Interviewer: The target is an AMP-binding enzyme C-terminal domain-containing protein from Actinomycetota: MTITGRLTAVIIRGGENISIAEVEGVLERHPAVRHAVVIGYPDDRLGERVAAVVVAPSDFDLTACRQWFADQAVARFKTPEHVVRVDAIPTLAAGKPDRAALARLLSDSLG

The starting antibody Fv, numbered sequentially along each chain, is: VH: EVQLQQSGPELVKPGASVKISCKASGYTFRFVMYNWMKQSPEKSLEWIGEIDLYDGGTTDNQKFKAKATLTVDKSSSTAYMQLKSLTSEDSAVYYCARDLFEYWGQGTSVTVSS VL: DIVLTQSPASLAVSLGQRATISCRASESLTDGNYRGLQWYQQKPGQPPKVLIYAASKLDSGVPARFSGSGSGTDFSLNIHPVEEDDIAMYFCQQELRDPLTFGGGTKLEIK

The two are predicted to dock like this:
Amino acid sequence: MTITGRLTAVIIRGGENISIAEVEGVLERHPAVRHAVVIGYPDDRLGERVAAVVVAPSDFDLTACRQWFADQAVARFKTPEHVVRVDAIPTLAAGKPDRAALARLLSDSLG
Amino acid sequence: EVQLQQSGPELVKPGASVKISCKASGYTFRFVMYNWMKQSPEKSLEWIGEIDLYDGGTTDNQKFKAKATLTVDKSSSTAYMQLKSLTSEDSAVYYCARDLFEYWGQGTSVTVSS
Amino acid sequence: DIVLTQSPASLAVSLGQRATISCRASESLTDGNYRGLQWYQQKPGQPPKVLIYAASKLDSGVPARFSGSGSGTDFSLNIHPVEEDDIAMYFCQQELRDPLTFGGGTKLEIK
Repeated sequence: MTITGRLTAVIIRGGENISIAEVEGVLERHPAVRHAVVIGYPDDRLGERVAAVVVAPSDFDLTACRQWFADQAVARFKTPEHVVRVDAIPTLAAGKPDRAALARLLSDSLG
Repeated sequence: EVQLQQSGPELVKPGASVKISCKASGYTFRFVMYNWMKQSPEKSLEWIGEIDLYDGGTTDNQKFKAKATLTVDKSSSTAYMQLKSLTSEDSAVYYCARDLFEYWGQGTSVTVSS
Repeated sequence: DIVLTQSPASLAVSLGQRATISCRASESLTDGNYRGLQWYQQKPGQPPKVLIYAASKLDSGVPARFSGSGSGTDFSLNIHPVEEDDIAMYFCQQELRDPLTFGGGTKLEIK
């Protein structure tokens, strides 16, 4: 369990490691964000970019997210570049986020 | 290859407004941030702000929030910056650049004279 | 705002010698292993061109005689050997936190 708990998923953006847990933590400190899952998505220039899938009101958009991260003094390269709002986070057994389902949802949203 | 083409030079009177365009050509990505910079005659560079082509979301330098308005037309891959209530302190070359600063427009000279 | 102070403002160097340009930040530009500082070259009548990103990574097509180093608040751009084509203005820029800020520039000349 310790090794699994230590296997922190990262997003590699332009060769820089971004902790998914760190970004999710920043998002979930926002008063309007009930749940957040952070996912890397493919980018031709950077390898990956950062997306956030959130359970939040309709006015929590990319602008609001970036302002929140700036208010929290989080470095720019860690800040989500795409925000998708959902009614509920798809989950696997034991309540873990279904990251494969979320990746497909994100791919559809990105077109 | 990506090229950023800015609109031409502007010579205007104090109090006027100008709208500078920055059009990407060649090939563009769907999720692209455009940055705007001001370069004063002494070669100082200042960041004005950043706009997301996808949803029009901005991050603004508070110093320029009352001066500059950033917009996009994603159908034409064009970013715009409107400068209002111009004074002589606004005379500068203005640049747009992509989110990694890897591509810069050629610059738009704005001259405010009475 | 993070203030970047470049020195010297003007530098004259003989062909084949080393030019060193300093950039000092009012706050640390290091976040984990990431160093959010870039270096630009600008020739007369042209936009700036990125040389170095993430403090020490050469941009594509930039000659190896350019190098960047530093961490925390102190960063340097080195040019060795200096060639006639290197006559230009050089700027540092931090991209760690909003608002993005630039150094005042250093003019490099050949003596």

Designer: All structures and binding outcomes here are computational predictions, not measurements.

Interviewer: The first step pairs heavy Asp55 to Ser with light Glu95 to Asp. What happens?

Designer: The modelled interaction gets stronger, and both mutations enter the parent sequence. Before and after, heavy position 55 only grazes target Leu62, and light position 95 target Arg76, so their own contacts don't explain it. Nearby, heavy Tyr54 gains packing and a hydrogen bond with target Ser109, while heavy Phe31 leaves target His82.

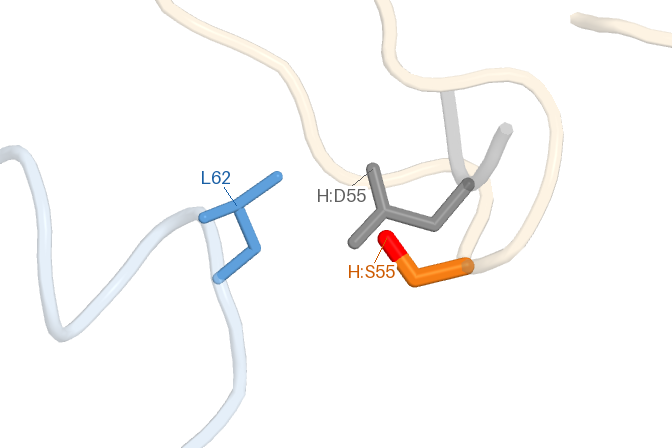
Heavy Asp55 to Ser beside target Leu62, with the old side chain gray, the new one orange and the target blue. Here and below, any dashes link polar atoms that lie close in one sampled model; some don't hold up in repeat predictions, and the text doesn't count them.

Interviewer: What about heavy Tyr54 to Ile, in CDR-H2?

Designer: Predicted binding strengthens, so Ile stays. Tyrosine lies against target His82 and Ser109 and hydrogen-bonds to the Ser109 backbone, whereas isoleucine merely skims those residues and Leu110. The gain comes despite reduced contact, and its cause is unclear.

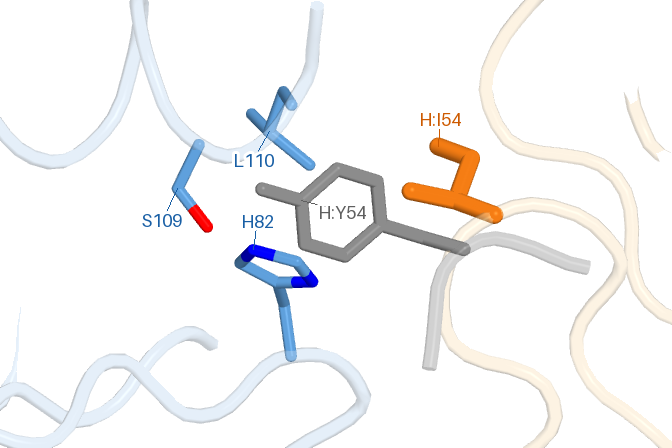
Heavy Tyr54 to Ile with target His82, Ser109 and Leu110.

Interviewer: And heavy Glu50 to Trp with heavy Ser55 to Val?

Designer: The modelled interaction becomes much weaker, and the pair is dropped. In the parent sequence, heavy Glu50 forms a salt bridge with target Arg76. The mutant has no reliable predicted placement, so I can only infer that trading this charge for a bulky ring hurts. The valine may contribute too.

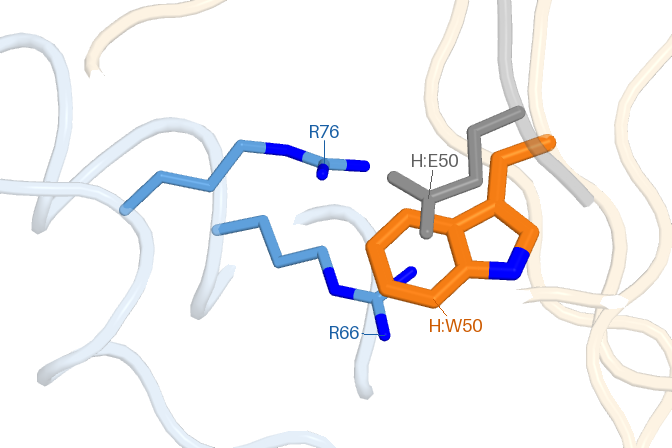
Heavy Glu50 to Trp with target Arg66 and Arg76.

Interviewer: How does heavy Asp99 to Val fare, in CDR-H3?

Designer: It greatly weakens the computed interaction, so Asp remains. The aspartate pairs with target Arg49, despite lying near the similarly charged target Glu81. With valine, the complex cannot be modelled with confidence. As this mutation comes alone, it suggests that the salt bridge is an important anchor.

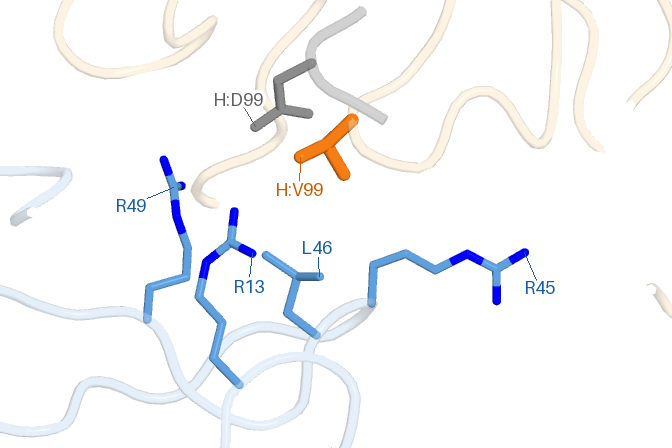
Heavy Asp99 to Val among target Arg13, Arg45, Leu46 and Arg49.

Interviewer: Suppose heavy Asn35 to Asp comes with heavy Ile54 to Tyr.

Designer: Expected binding is far weaker, and neither is kept. Heavy position 35 loses its faint contact with target Arg76, and the restored tyrosine only brushes target Leu110, without its earlier hydrogen bond. A salt bridge appearing between light Lys57 and target Glu16 doesn't compensate. The result agrees with the earlier preference for Ile, though the aspartate's share is unknown.

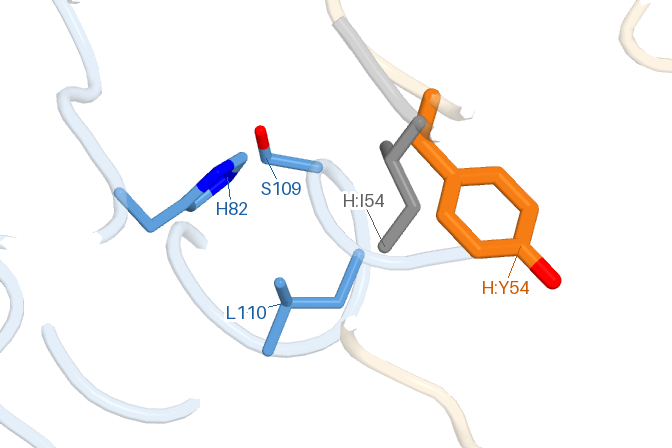
Heavy Ile54 to Tyr with target His82, Ser109 and Leu110.

Interviewer: In CDR-L1, what does light Tyr34 to Arg do?

Designer: The modelled interaction gets weaker, leaving Tyr in place. Both side chains rest against target Glu16 and Phe77, and arginine gains no salt bridge to the glutamate. An aromatic ring may simply fit beside the phenylalanine better than a flexible, charged chain.

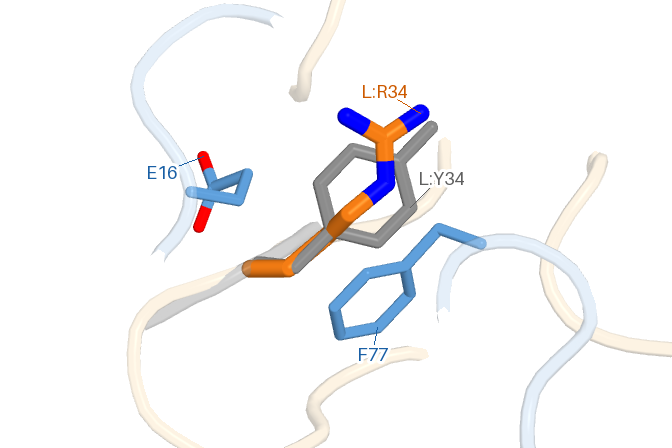
Light Tyr34 to Arg with target Glu16 and Phe77.

Interviewer: And heavy Phe31 to Tyr, in CDR-H1?

Designer: This strengthens the predicted interaction and joins the parent sequence. Tyrosine preserves the ring's contacts with target Tyr41 and Leu110, adds packing with target Met1 and Arg49, and makes a hydrogen bond involving backbone with Arg49. Heavy Phe29 and Met33 also settle against target Asp44 and Glu81, respectively. A hydroxyl-bearing ring plausibly suits this partly hydrophobic, partly polar patch.

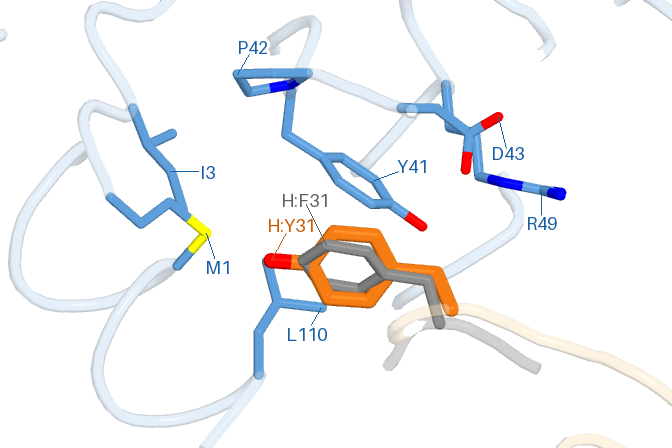
Heavy Phe31 to Tyr among target Met1, Ile3, Tyr41, Pro42, Asp43, Arg49 and Leu110.

Interviewer: What follows from heavy Ser55 to Gly?

Designer: A much weaker modelled interaction, so Ser is retained. Locally, only a glancing contact with target Leu62 disappears. However, the heavy Tyr31 hydrogen bond and the new heavy Phe29 and Met33 contacts go too, although others form. Glycine's flexibility may unsettle CDR-H2 and shift the neighboring loop.

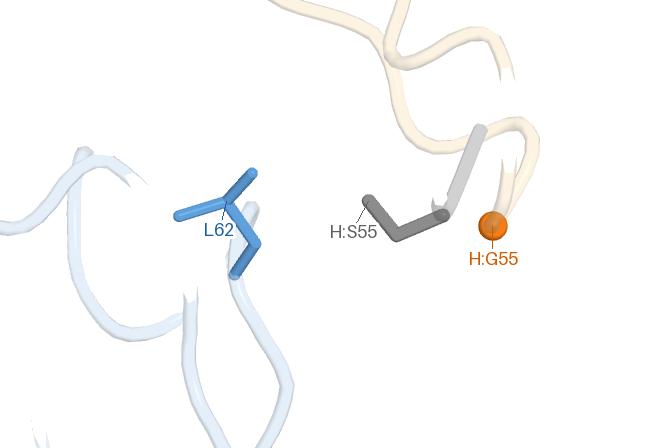
Heavy Ser55 to Gly beside target Leu62.

Interviewer: The next step combines heavy Tyr27 to Arg and light Asn33 to His.

Designer: Computed binding weakens, and both are discarded. The arginine loses tyrosine's marginal contact with target Asp44, while histidine, like asparagine, hardly reaches target Glu16. Heavy Tyr31 loses its hydrogen bond and heavy Met33 its packing, but I can't assign that to either mutation.

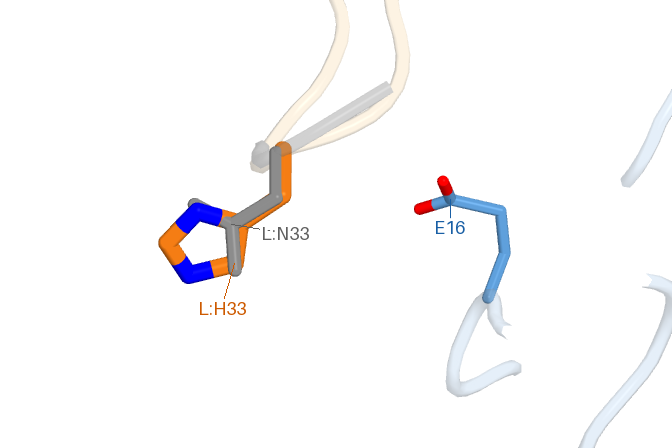
Light Asn33 to His beside target Glu16.

Interviewer: How about heavy Thr58 to Arg plus heavy Leu100 to Trp?

Designer: Together they weaken the modelled interaction sharply, so the parent sequence stands. Heavy position 58 keeps its backbone hydrogen bond to target Thr63. Tryptophan covers target Arg45 and Leu46, as leucine does, and also reaches Arg49, while heavy Phe29 and Met33 lose their packing. The large ring might disturb the fit, but the new arginine could also be unwelcome near this arginine-rich surface.

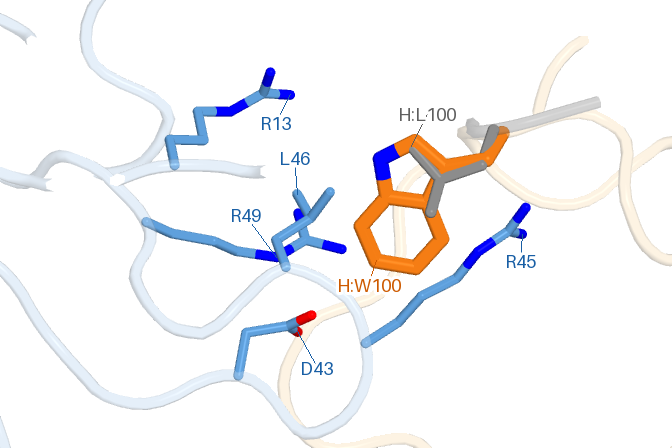
Heavy Leu100 to Trp among target Arg13, Asp43, Arg45, Leu46 and Arg49.

Interviewer: Then heavy Asp52 to Ser with light Arg97 to Leu?

Designer: The predicted interaction gets stronger, and both carry forward. Aspartate presses against target Leu62, whereas serine only skirts Leu62 and Glu81. In CDR-L3, leucine replaces arginine's hydrogen bond to the target Ala73 backbone with packing on that alanine. Heavy Ile54 now meets target His82 and light Asp98 lies against target Arg76, although the heavy Tyr31 hydrogen bond is lost, so that bond seems dispensable. Removing charges beside nonpolar residues may help, but neither mutation is seen alone.

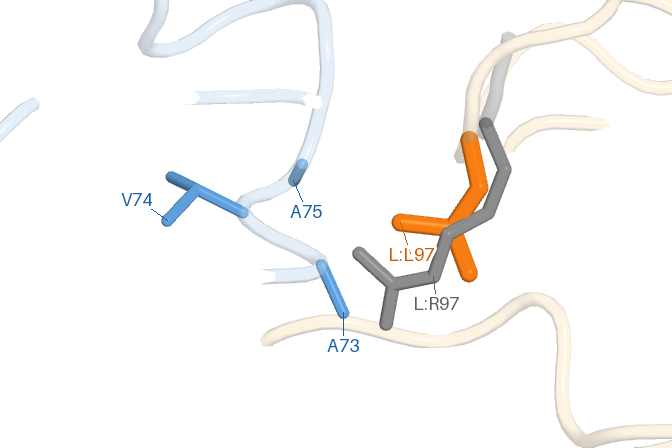
Light Arg97 to Leu with target Ala73, Val74 and Ala75.

Interviewer: What comes of heavy Asn35 to Gln and heavy Leu100 to Ile?

Designer: Modelled binding is essentially unchanged, and the pair isn't adopted. Glutamine, like asparagine, just grazes target Arg76. Isoleucine holds on to target Arg45 but gives up Leu46. These conservative replacements appear tolerated together.

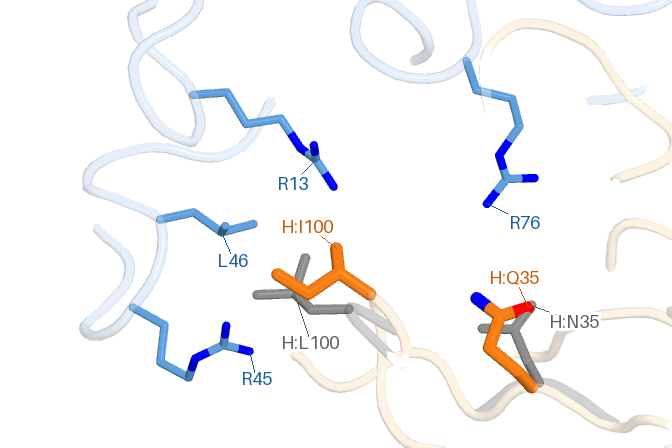
Heavy Leu100 to Ile and heavy Asn35 to Gln with target Arg13, Arg45, Leu46 and Arg76.

Interviewer: And heavy Glu50 to Asp alongside heavy Gly57 to Glu?

Designer: The computed interaction ends up far weaker, so neither stays. Aspartate preserves the salt bridges to target Arg66 and Arg76, and additional bridges form elsewhere. Where glycine makes little contact, glutamate sits against target Asp61 and Leu62 and hydrogen-bonds to the latter's backbone. Repulsion from Asp61 or the loss of glycine's backbone freedom could outweigh those gains, though the shorter acid may also matter.

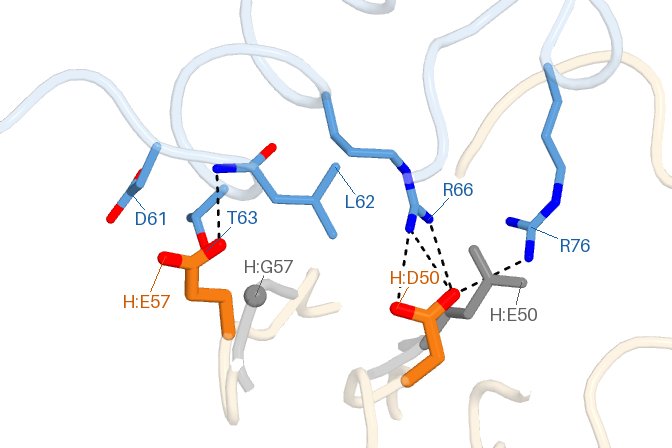
Heavy Gly57 to Glu and heavy Glu50 to Asp with target Asp61, Leu62, Thr63, Arg66 and Arg76.

Interviewer: What if heavy Gly57 to Leu accompanies heavy Thr58 to Leu?

Designer: Predicted binding is much weaker, and these are set aside. Heavy Leu57 packs against target Asp61 and Leu62, and the backbone bond to target Thr63 survives, but heavy Ile54 loses its packing with target His82. With both charged and neutral replacements faring poorly, heavy position 57 may need glycine's size or flexibility. Each comes with a second mutation, so that remains an inference.

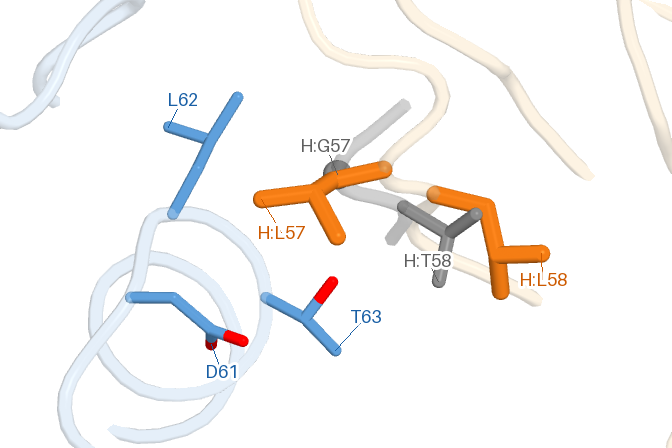
Heavy Gly57 to Leu and heavy Thr58 to Leu with target Asp61, Leu62 and Thr63.

Interviewer: How does light Gly32 to Asp turn out?

Designer: The modelled interaction holds about level, so Gly remains. Glycine has no consistent target contact. Aspartate forms a salt bridge with target Lys78 but approaches the negative target Glu22, and light Asp31 slips off target Phe77. These effects may cancel.

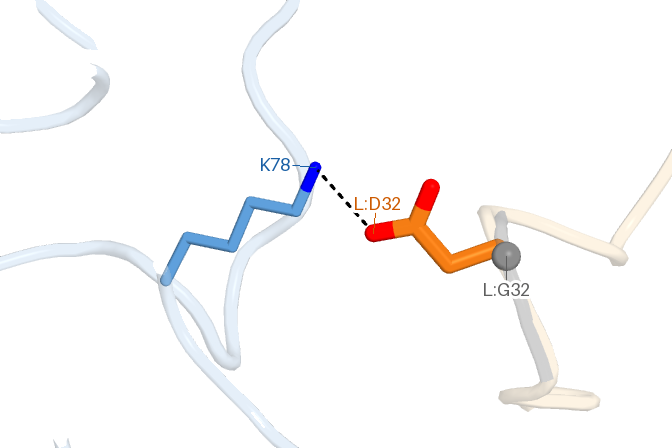
Light Gly32 to Asp beside target Lys78.

Interviewer: Which design is best overall?

Designer: The one carrying heavy Phe31 to Tyr, Asp52 to Ser, Tyr54 to Ile and Asp55 to Ser, with light Glu95 to Asp and Arg97 to Leu. Its interface is confidently modelled, and its predicted interaction is far stronger than the starting design's.

Its sequence is: VH: EVQLQQSGPELVKPGASVKISCKASGYTFRYVMYNWMKQSPEKSLEWIGEISLISGGTTDNQKFKAKATLTVDKSSSTAYMQLKSLTSEDSAVYYCARDLFEYWGQGTSVTVSS VL: DIVLTQSPASLAVSLGQRATISCRASESLTDGNYRGLQWYQQKPGQPPKVLIYAASKLDSGVPARFSGSGSGTDFSLNIHPVEEDDIAMYFCQQDLLDPLTFGGGTKLEIK

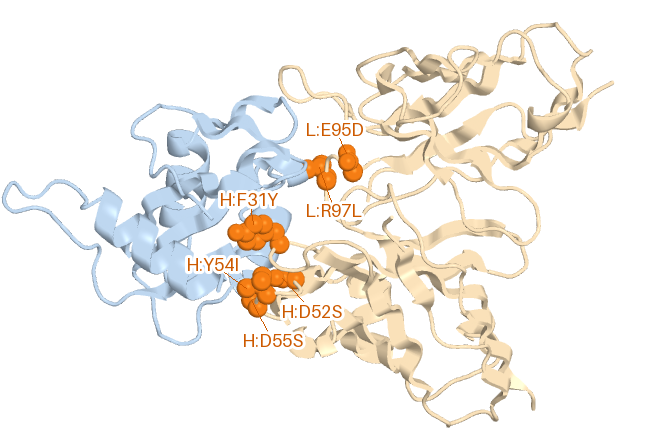
The whole final complex, with the target pale blue, the binder pale orange and side chains that differ from the start as orange spheres.

Interviewer: So what does this target want from a binder?

Designer: The predictions favor acidic side chains facing its basic ones: heavy Glu50 at target Arg66 and Arg76, heavy Asp99 at Arg49, heavy Glu102 at Arg45, light Asp31 at Lys78 and light Asp98 at Arg76. Of these, only heavy Asp99 is supported by an isolated mutation.

Around those charges, they favor tyrosine at heavy 31, against target Tyr41 and Leu110, and at light 34, against target Glu16 and Phe77. Medium-sized aliphatic side chains supply further packing: heavy Ile54 on target His82, heavy Leu100 on target Arg45 and Leu46, and light Leu96, Leu97 and Leu100 along target Ala73 through Arg76. CDR-H2 does best with serines at heavy 52 and 55 and glycine at 57.

They argue against valine at heavy 99, glycine at heavy 55 and arginine at light 34, and less certainly against tryptophan at heavy 50 or 100 and larger residues at heavy 57. An extra contact or salt bridge does not by itself ensure stronger predicted binding, particularly when it brings like charges together.